# A nanobody against an archaeal SRP19

The target was the signal recognition particle 19 kDa protein from a Candidatus Bathyarchaeota archaeon, possibly a single domain of it. The site combined exposed hydrophobic side chains with a rim rich in lysine, arginine and acidic residues.

Target sequence: MRSLCKVFTVKLPGKAIVWLVYLDANLPRRLGRKVPKSLAIEAPTLSELTEACKRLKLEFQLREDARYPRIWWGRRGYIIVDKFASKSKLLKTLALEIRRLRNEKAEYGRR

Starting nanobody, 113 residues: QVQLVESGGGLVQPGRSLRLSCAASGYEIKRGYMAWYRQAPGKQRELVASIIGDGITDYADSVKGRFTISRDNGKNTVYLQMNSLKPEDTAVYYCNVRPRSYWGQGTQVTVSS

The two are predicted to dock like this:
Amino acid sequence: MRSLCKVFTVKLPGKAIVWLVYLDANLPRRLGRKVPKSLAIEAPTLSELTEACKRLKLEFQLREDARYPRIWWGRRGYIIVDKFASKSKLLKTLALEIRRLRNEKAEYGRR
Amino acid sequence: QVQLVESGGGLVQPGRSLRLSCAASGYEIKRGYMAWYRQAPGKQRELVASIIGDGITDYADSVKGRFTISRDNGKNTVYLQMNSLKPEDTAVYYCNVRPRSYWGQGTQVTVSS
Repeated sequence: MRSLCKVFTVKLPGKAIVWLVYLDANLPRRLGRKVPKSLAIEAPTLSELTEACKRLKLEFQLREDARYPRIWWGRRGYIIVDKFASKSKLLKTLALEIRRLRNEKAEYGRR
Repeated sequence: QVQLVESGGGLVQPGRSLRLSCAASGYEIKRGYMAWYRQAPGKQRELVASIIGDGITDYADSVKGRFTISRDNGKNTVYLQMNSLKPEDTAVYYCNVRPRSYWGQGTQVTVSS
């Protein structure tokens, strides 16, 4: 009689995967955007996404070169971040913080 | 050096209200993540409410419409307004900040006839 050990796939409980594509104003929802266009970011970067996390005092892990399955030719990368809220509120929070970052850079650059 | 001090718990009758406070020192609450958790006897600690960024909030389904999280950046304090309390809300309530997941000592809330 043989006992089989169950093979477990590593899960990320309490984490959310946030693809850069989710925030991209130049993509329709059917190609991966997950926030309203009015909230989305024109040409978002992973640097902006990770800086937003740092400003919000969130821990994250960065995956730079991963391709989003539907648009492998597009923007790459995602983060793994603590899921502190529903996915939609989490994405809204990150998008708003990136907008704040850009506003600060625009003001600094004009001096 | 981070300290979180919860207050405002107590014994109340069902349907009444309480306001919990969490005063932070050594940690600036402005724009950061702050949350209230609760733990009833024999149960796991569960998220009740959270606030982050410019005031984006989230709530457990069991408390939506009854509880409100807020903060006063000037006092470096976060609040949990608890209305329409039920016996099921009986627990020790904890304040939590991140990243490093600092916790307060907790404040007891008991809802009983």

Numbering ran sequentially along each chain, without an antibody scheme. Every structure and every effect on binding came from a computer prediction, with nothing measured.

At the start, the binder's CDR1 lay against target K57, E97 and R100. CDR2 covered target L56, L58 and F84 and reached K89, T93 and R100, while CDR3 met target K57, E59 and D82. This design served as the current lead until a mutant outranked it. All substitutions were in the binder.

## CDR1 and the target's K57 loop

The mutant K30->Q was predicted to be tolerated. Binder K30 had only grazed target K57, so removing its charge plausibly cost little. The mutant could not be placed reliably, however, and the lead stayed.

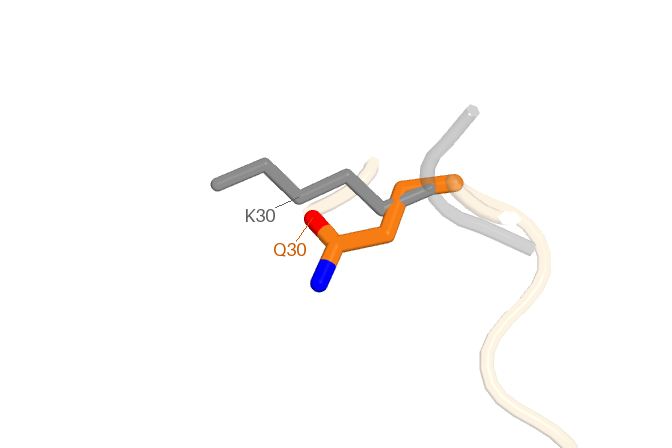
K30->Q is laid onto the earlier pose with no target residue near enough to draw; close-ups show old side chains in gray, new ones in orange and target residues in blue. Here and below, any dashes link polar atoms that lie close in one sampled model; the text goes by what most predictions agree on, which may be fewer bonds.

The calculation disfavored E28->F + R31->V + P99->M. Binder R31 had formed a salt bridge with target E97, which valine cannot do, while E28 had bonded to target K57 through its backbone and P99 had rested on target K57 and E59. With no dependable pose, the cause remained open.

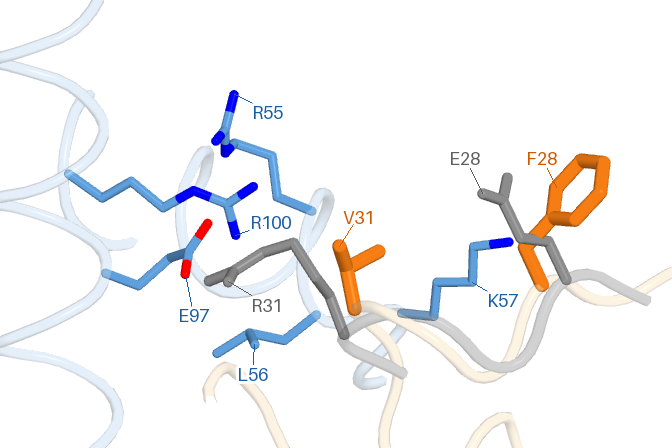
R31->V and E28->F are shown with target R55, L56, K57, E97 and R100.

R31->Y + G55->D + R98->G was predicted to be tolerated, and was not kept. Binder Y31 lay against target R55 and R100, giving up the E97 salt bridge but also the like-charge approach to target R100. G98 lost the bridge to target D82, and position 55 made no steady contact either way. Several neighboring contacts shifted too, so gains and losses may have canceled.

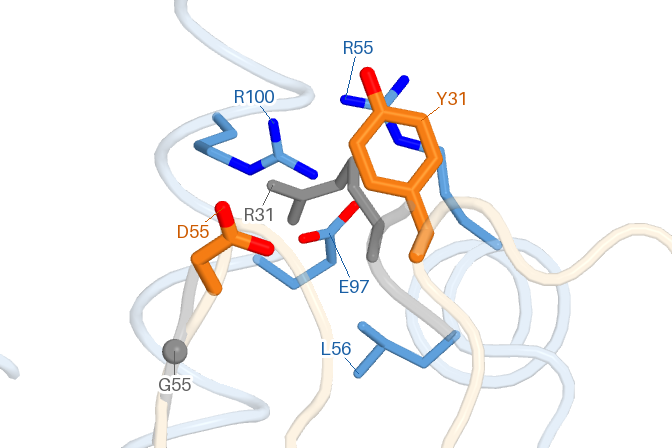
R31->Y and G55->D are shown with target R55, L56, E97 and R100.

E28->L made little difference to the calculation, and the lead stood. Binder E28 had bonded to target K57 through its backbone, which leucine could also supply, though the mutant's pose was too uncertain to confirm this.

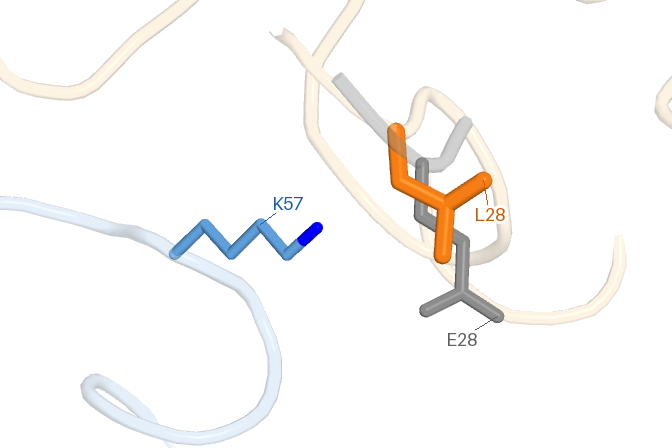
E28->L is shown with target K57.

## CDR2 between the target's F84 and R100

G53->S was predicted to be damaging. Binder G53 had just brushed target L56. Glycine may have suited a tight space or an unusual backbone turn, but no trustworthy pose emerged to test either idea.

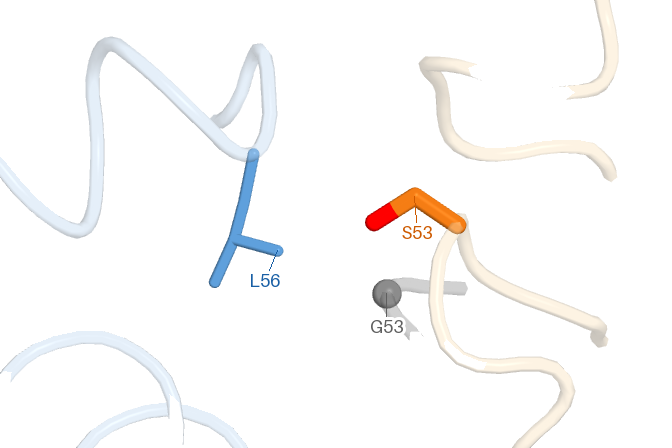
G53->S is shown with target L56.

R31->Y + S50->Y + D54->V was strongly favored by the calculation and became the current lead. Binder S50 had hydrogen-bonded to the backbone of target F84, whereas Y50 packed against F84 and A85. Binder R31 and D54 gave up their salt bridges, to target E97 and R100 respectively, and both replacements packed on target R100. Binder I56 also reached target L96 and R98 reached target F84, while contacts with target L58 and A85 from other residues, and a backbone bond to target K89, dropped away.

An arginine offers a flat head and a hydrocarbon stem as well as a charge. Covering those surfaces and the F84 ring probably outweighed the lost polar bonds, although no single substitution could claim the credit.

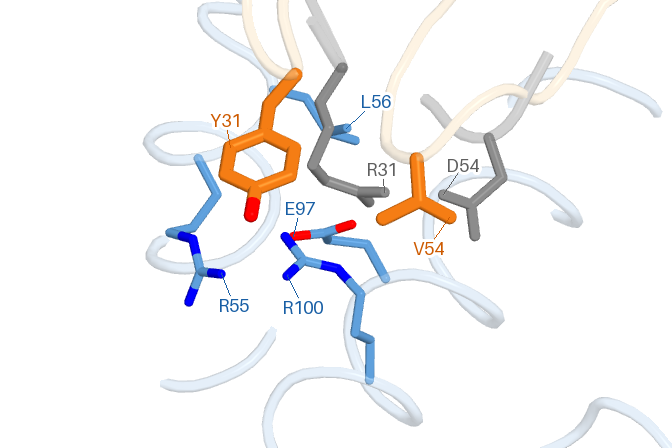
R31->Y and D54->V are shown with target R55, L56, E97 and R100.

## The loops around the target's L56, K57 and F84

For G32->L + I56->V + R98->E, the prediction was severely damaging. Binder G32 had sat close to target L56 and K57, I56 had packed on target T93 and L96, and R98 had paired with target D82. Crowding, thinner packing or an acid facing an acid could each have contributed, and the pose was unresolved.

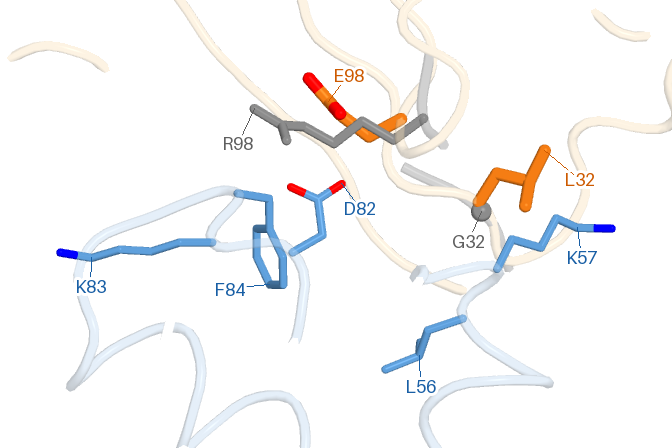
R98->E and G32->L are laid onto the earlier pose with target L56, K57, D82, K83 and F84.

K30->V was disfavored. Binder V30 gained a backbone hydrogen bond to target K57, which the lysine had scarcely touched, but Y27 lost its packing on target K57, Y31 on target R100 and I56 on target T93. Since glutamine had been tolerated in the starting design, valine's branching near the backbone seemed a likelier problem than the missing charge.

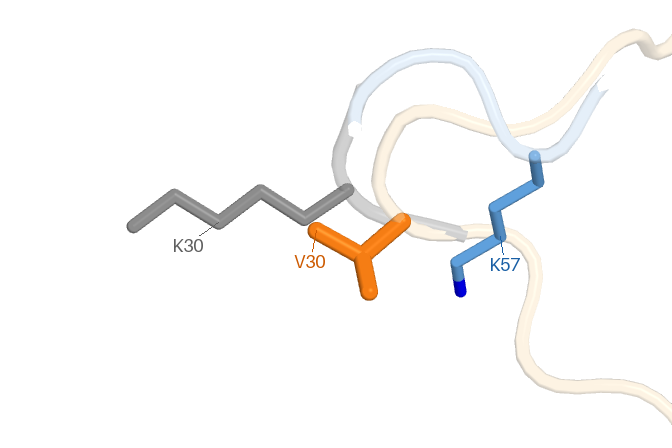
K30->V is shown with target K57.

The calculation strongly disfavored E28->G + I52->Y + P99->G. Binder I52 had nestled against target L56 and F84, P99 had leaned on target E59, and E28 had hardly met target K57. Tyrosine may have been too large, or the glycines may have loosened their loops; no reliable pose distinguished these readings.

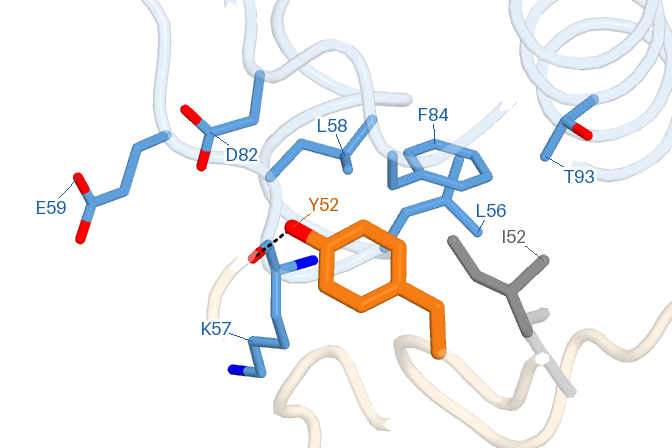
I52->Y is shown with target L56, K57, L58, E59, D82, F84 and T93.

I52->T was predicted to be severely damaging by itself. Threonine keeps isoleucine's branching but is shorter and polar, a poor match for target L56 and F84. Although the mutant could not be placed with confidence, this pointed to a need for a well-fitted hydrophobic side chain.

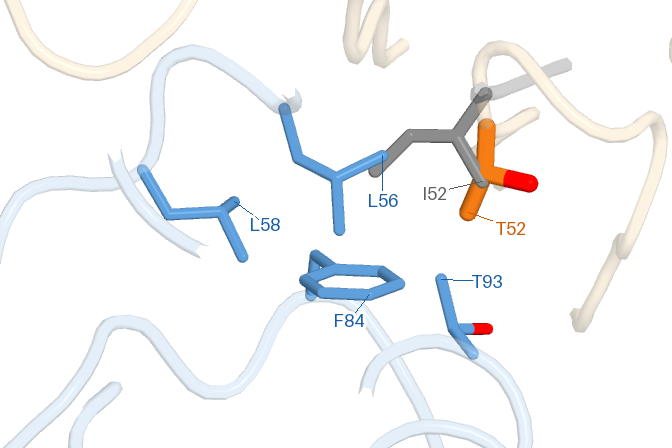
I52->T is shown with target L56, L58, F84 and T93.

E28->Y + G32->E + Y50->F was heavily disfavored. Binder Y50 had covered target F84 and A85, and phenylalanine removed only its hydroxyl. Positions 28 and 32 had lightly touched the target around K57, and a glutamate at 32 may have lacked room. Without a credible pose, the hydroxyl's importance stayed unknown.

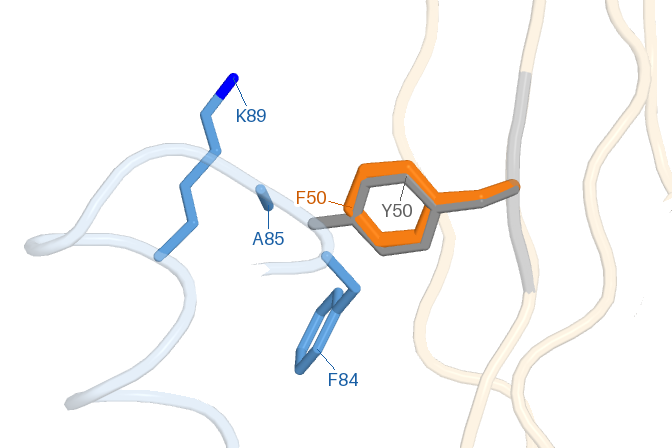
Y50->F is laid onto the earlier pose with target F84, A85 and K89.

Y50->S + V54->D + G55->D was predicted to be very damaging, and the lead held. It restored the starting residues where binder Y50 had packed on target F84 and A85 and V54 on target R100, and gave no dependable pose. Y31 was still present, suggesting that it was insufficient alone, though D55, previously without steady contacts, complicated that inference.

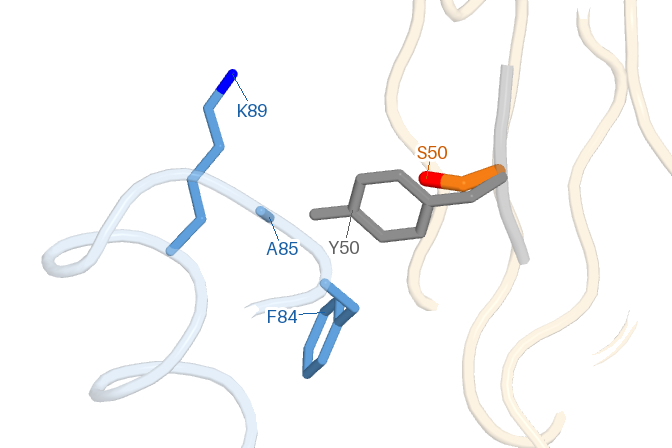
Y50->S is laid onto the earlier pose with target F84, A85 and K89.

## CDR3 and the target's D82 and E59

P99->V was predicted to be advantageous and was carried forward as the current lead. Proline had rested on target E59, whereas valine packed against target D82 and F84. Binder R98 left those residues and formed a salt bridge with target E59 instead. Binder Y33 gained a backbone bond to target L56 and I52 regained target L58, while I56 lost target L96. Removing proline's ring may have let CDR3 settle into a better arrangement.

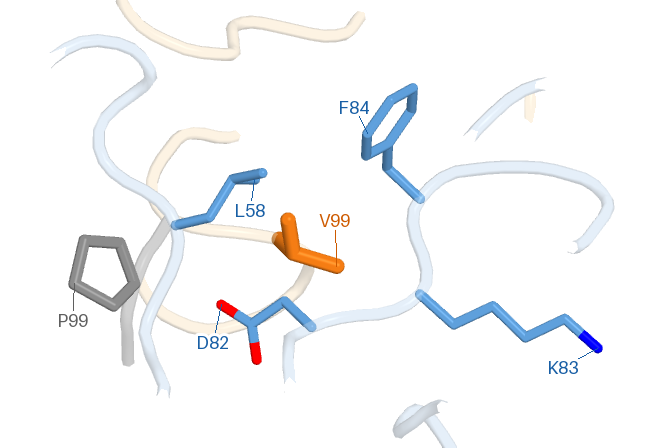
P99->V is shown with target L58, D82, K83 and F84, with the old binder laid onto the new pose.

## CDR1 and its base

The calculation favored M34->S, which became the current lead. Neither side chain touched the target steadily. Binder K30 gained a backbone bond to target K57, while Y33 lost its bond to target L56 and I52 lost target L58 and T93. These contacts did not explain the gain. Position 34 usually points into a nanobody's core, so the effect may have come through the shape of CDR1.

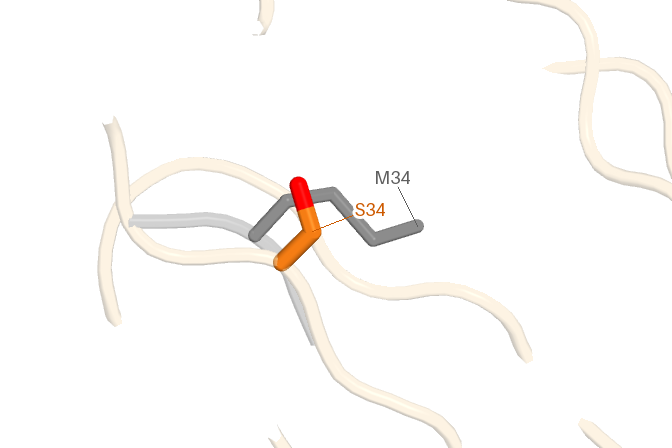
M34->S is shown with no target residue near enough to draw.

G32->T was predicted to be damaging. Glycine had only skimmed target L56 and K57; threonine packed on K57, but binder Y27 lost its own contact there. Together with the leucine and glutamate mutants, this suggested that a side chain at 32 disturbed the loop's fit.

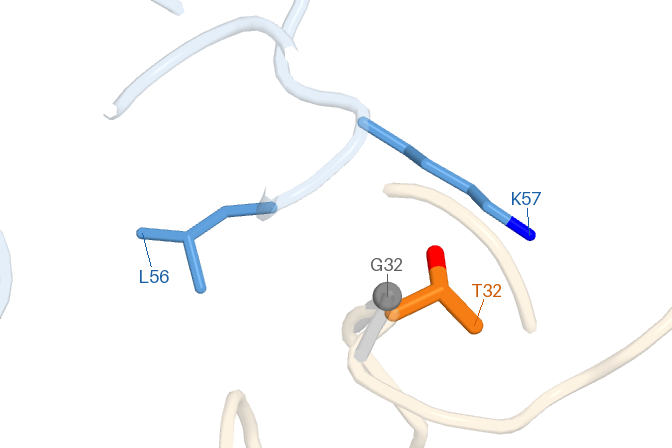
G32->T is shown with target L56 and K57.

E28->D was predicted to be tolerated, leaving the lead unchanged. The backbone hydrogen bond to target K57 survived, consistent with side-chain length mattering little for this contact.

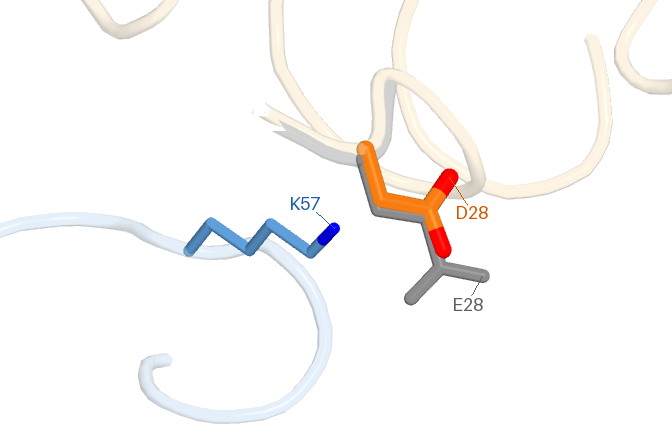
E28->D is shown with target K57.

## What the site asks of a binder

The best design carried R31->Y + M34->S + S50->Y + D54->V + P99->V. It was strongly favored over the start, with a confidently predicted interface.

Final sequence: QVQLVESGGGLVQPGRSLRLSCAASGYEIKYGYSAWYRQAPGKQRELVAYIIGVGITDYADSVKGRFTISRDNGKNTVYLQMNSLKPEDTAVYYCNVRVRSYWGQGTQVTVSS

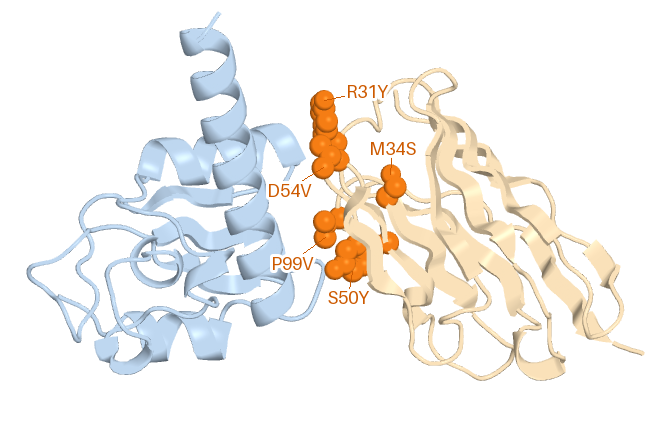
The final complex is shown with the target in pale blue, the binder in pale orange and the changed side chains as orange spheres.

The predictions favored a hydrophobic center, with binder I52 against target L56 and F84, Y33 and Y50 around F84, and I56 on target T93. Target R100 was best met by uncharged packing from binder Y31 and V54, a preference established only together with Y50. Valine was favored over proline at binder position 99, beside target D82, and serine over methionine at 34.

At the rim, the favored design paired binder D58 with target K89, binder R98 with target E59, and binder R100 with target D82, with that arginine also bonding to the backbone of target G14. Target K57 was held by Y27 and the binder backbone at 28 and 30, where leucine or aspartate at 28 and glutamine at 30 were tolerated.

The predictions argued against a smaller polar residue at binder position 52, valine at 30, and replacing the glycines at 32 and 53, where the binder appeared to need a close or flexible backbone.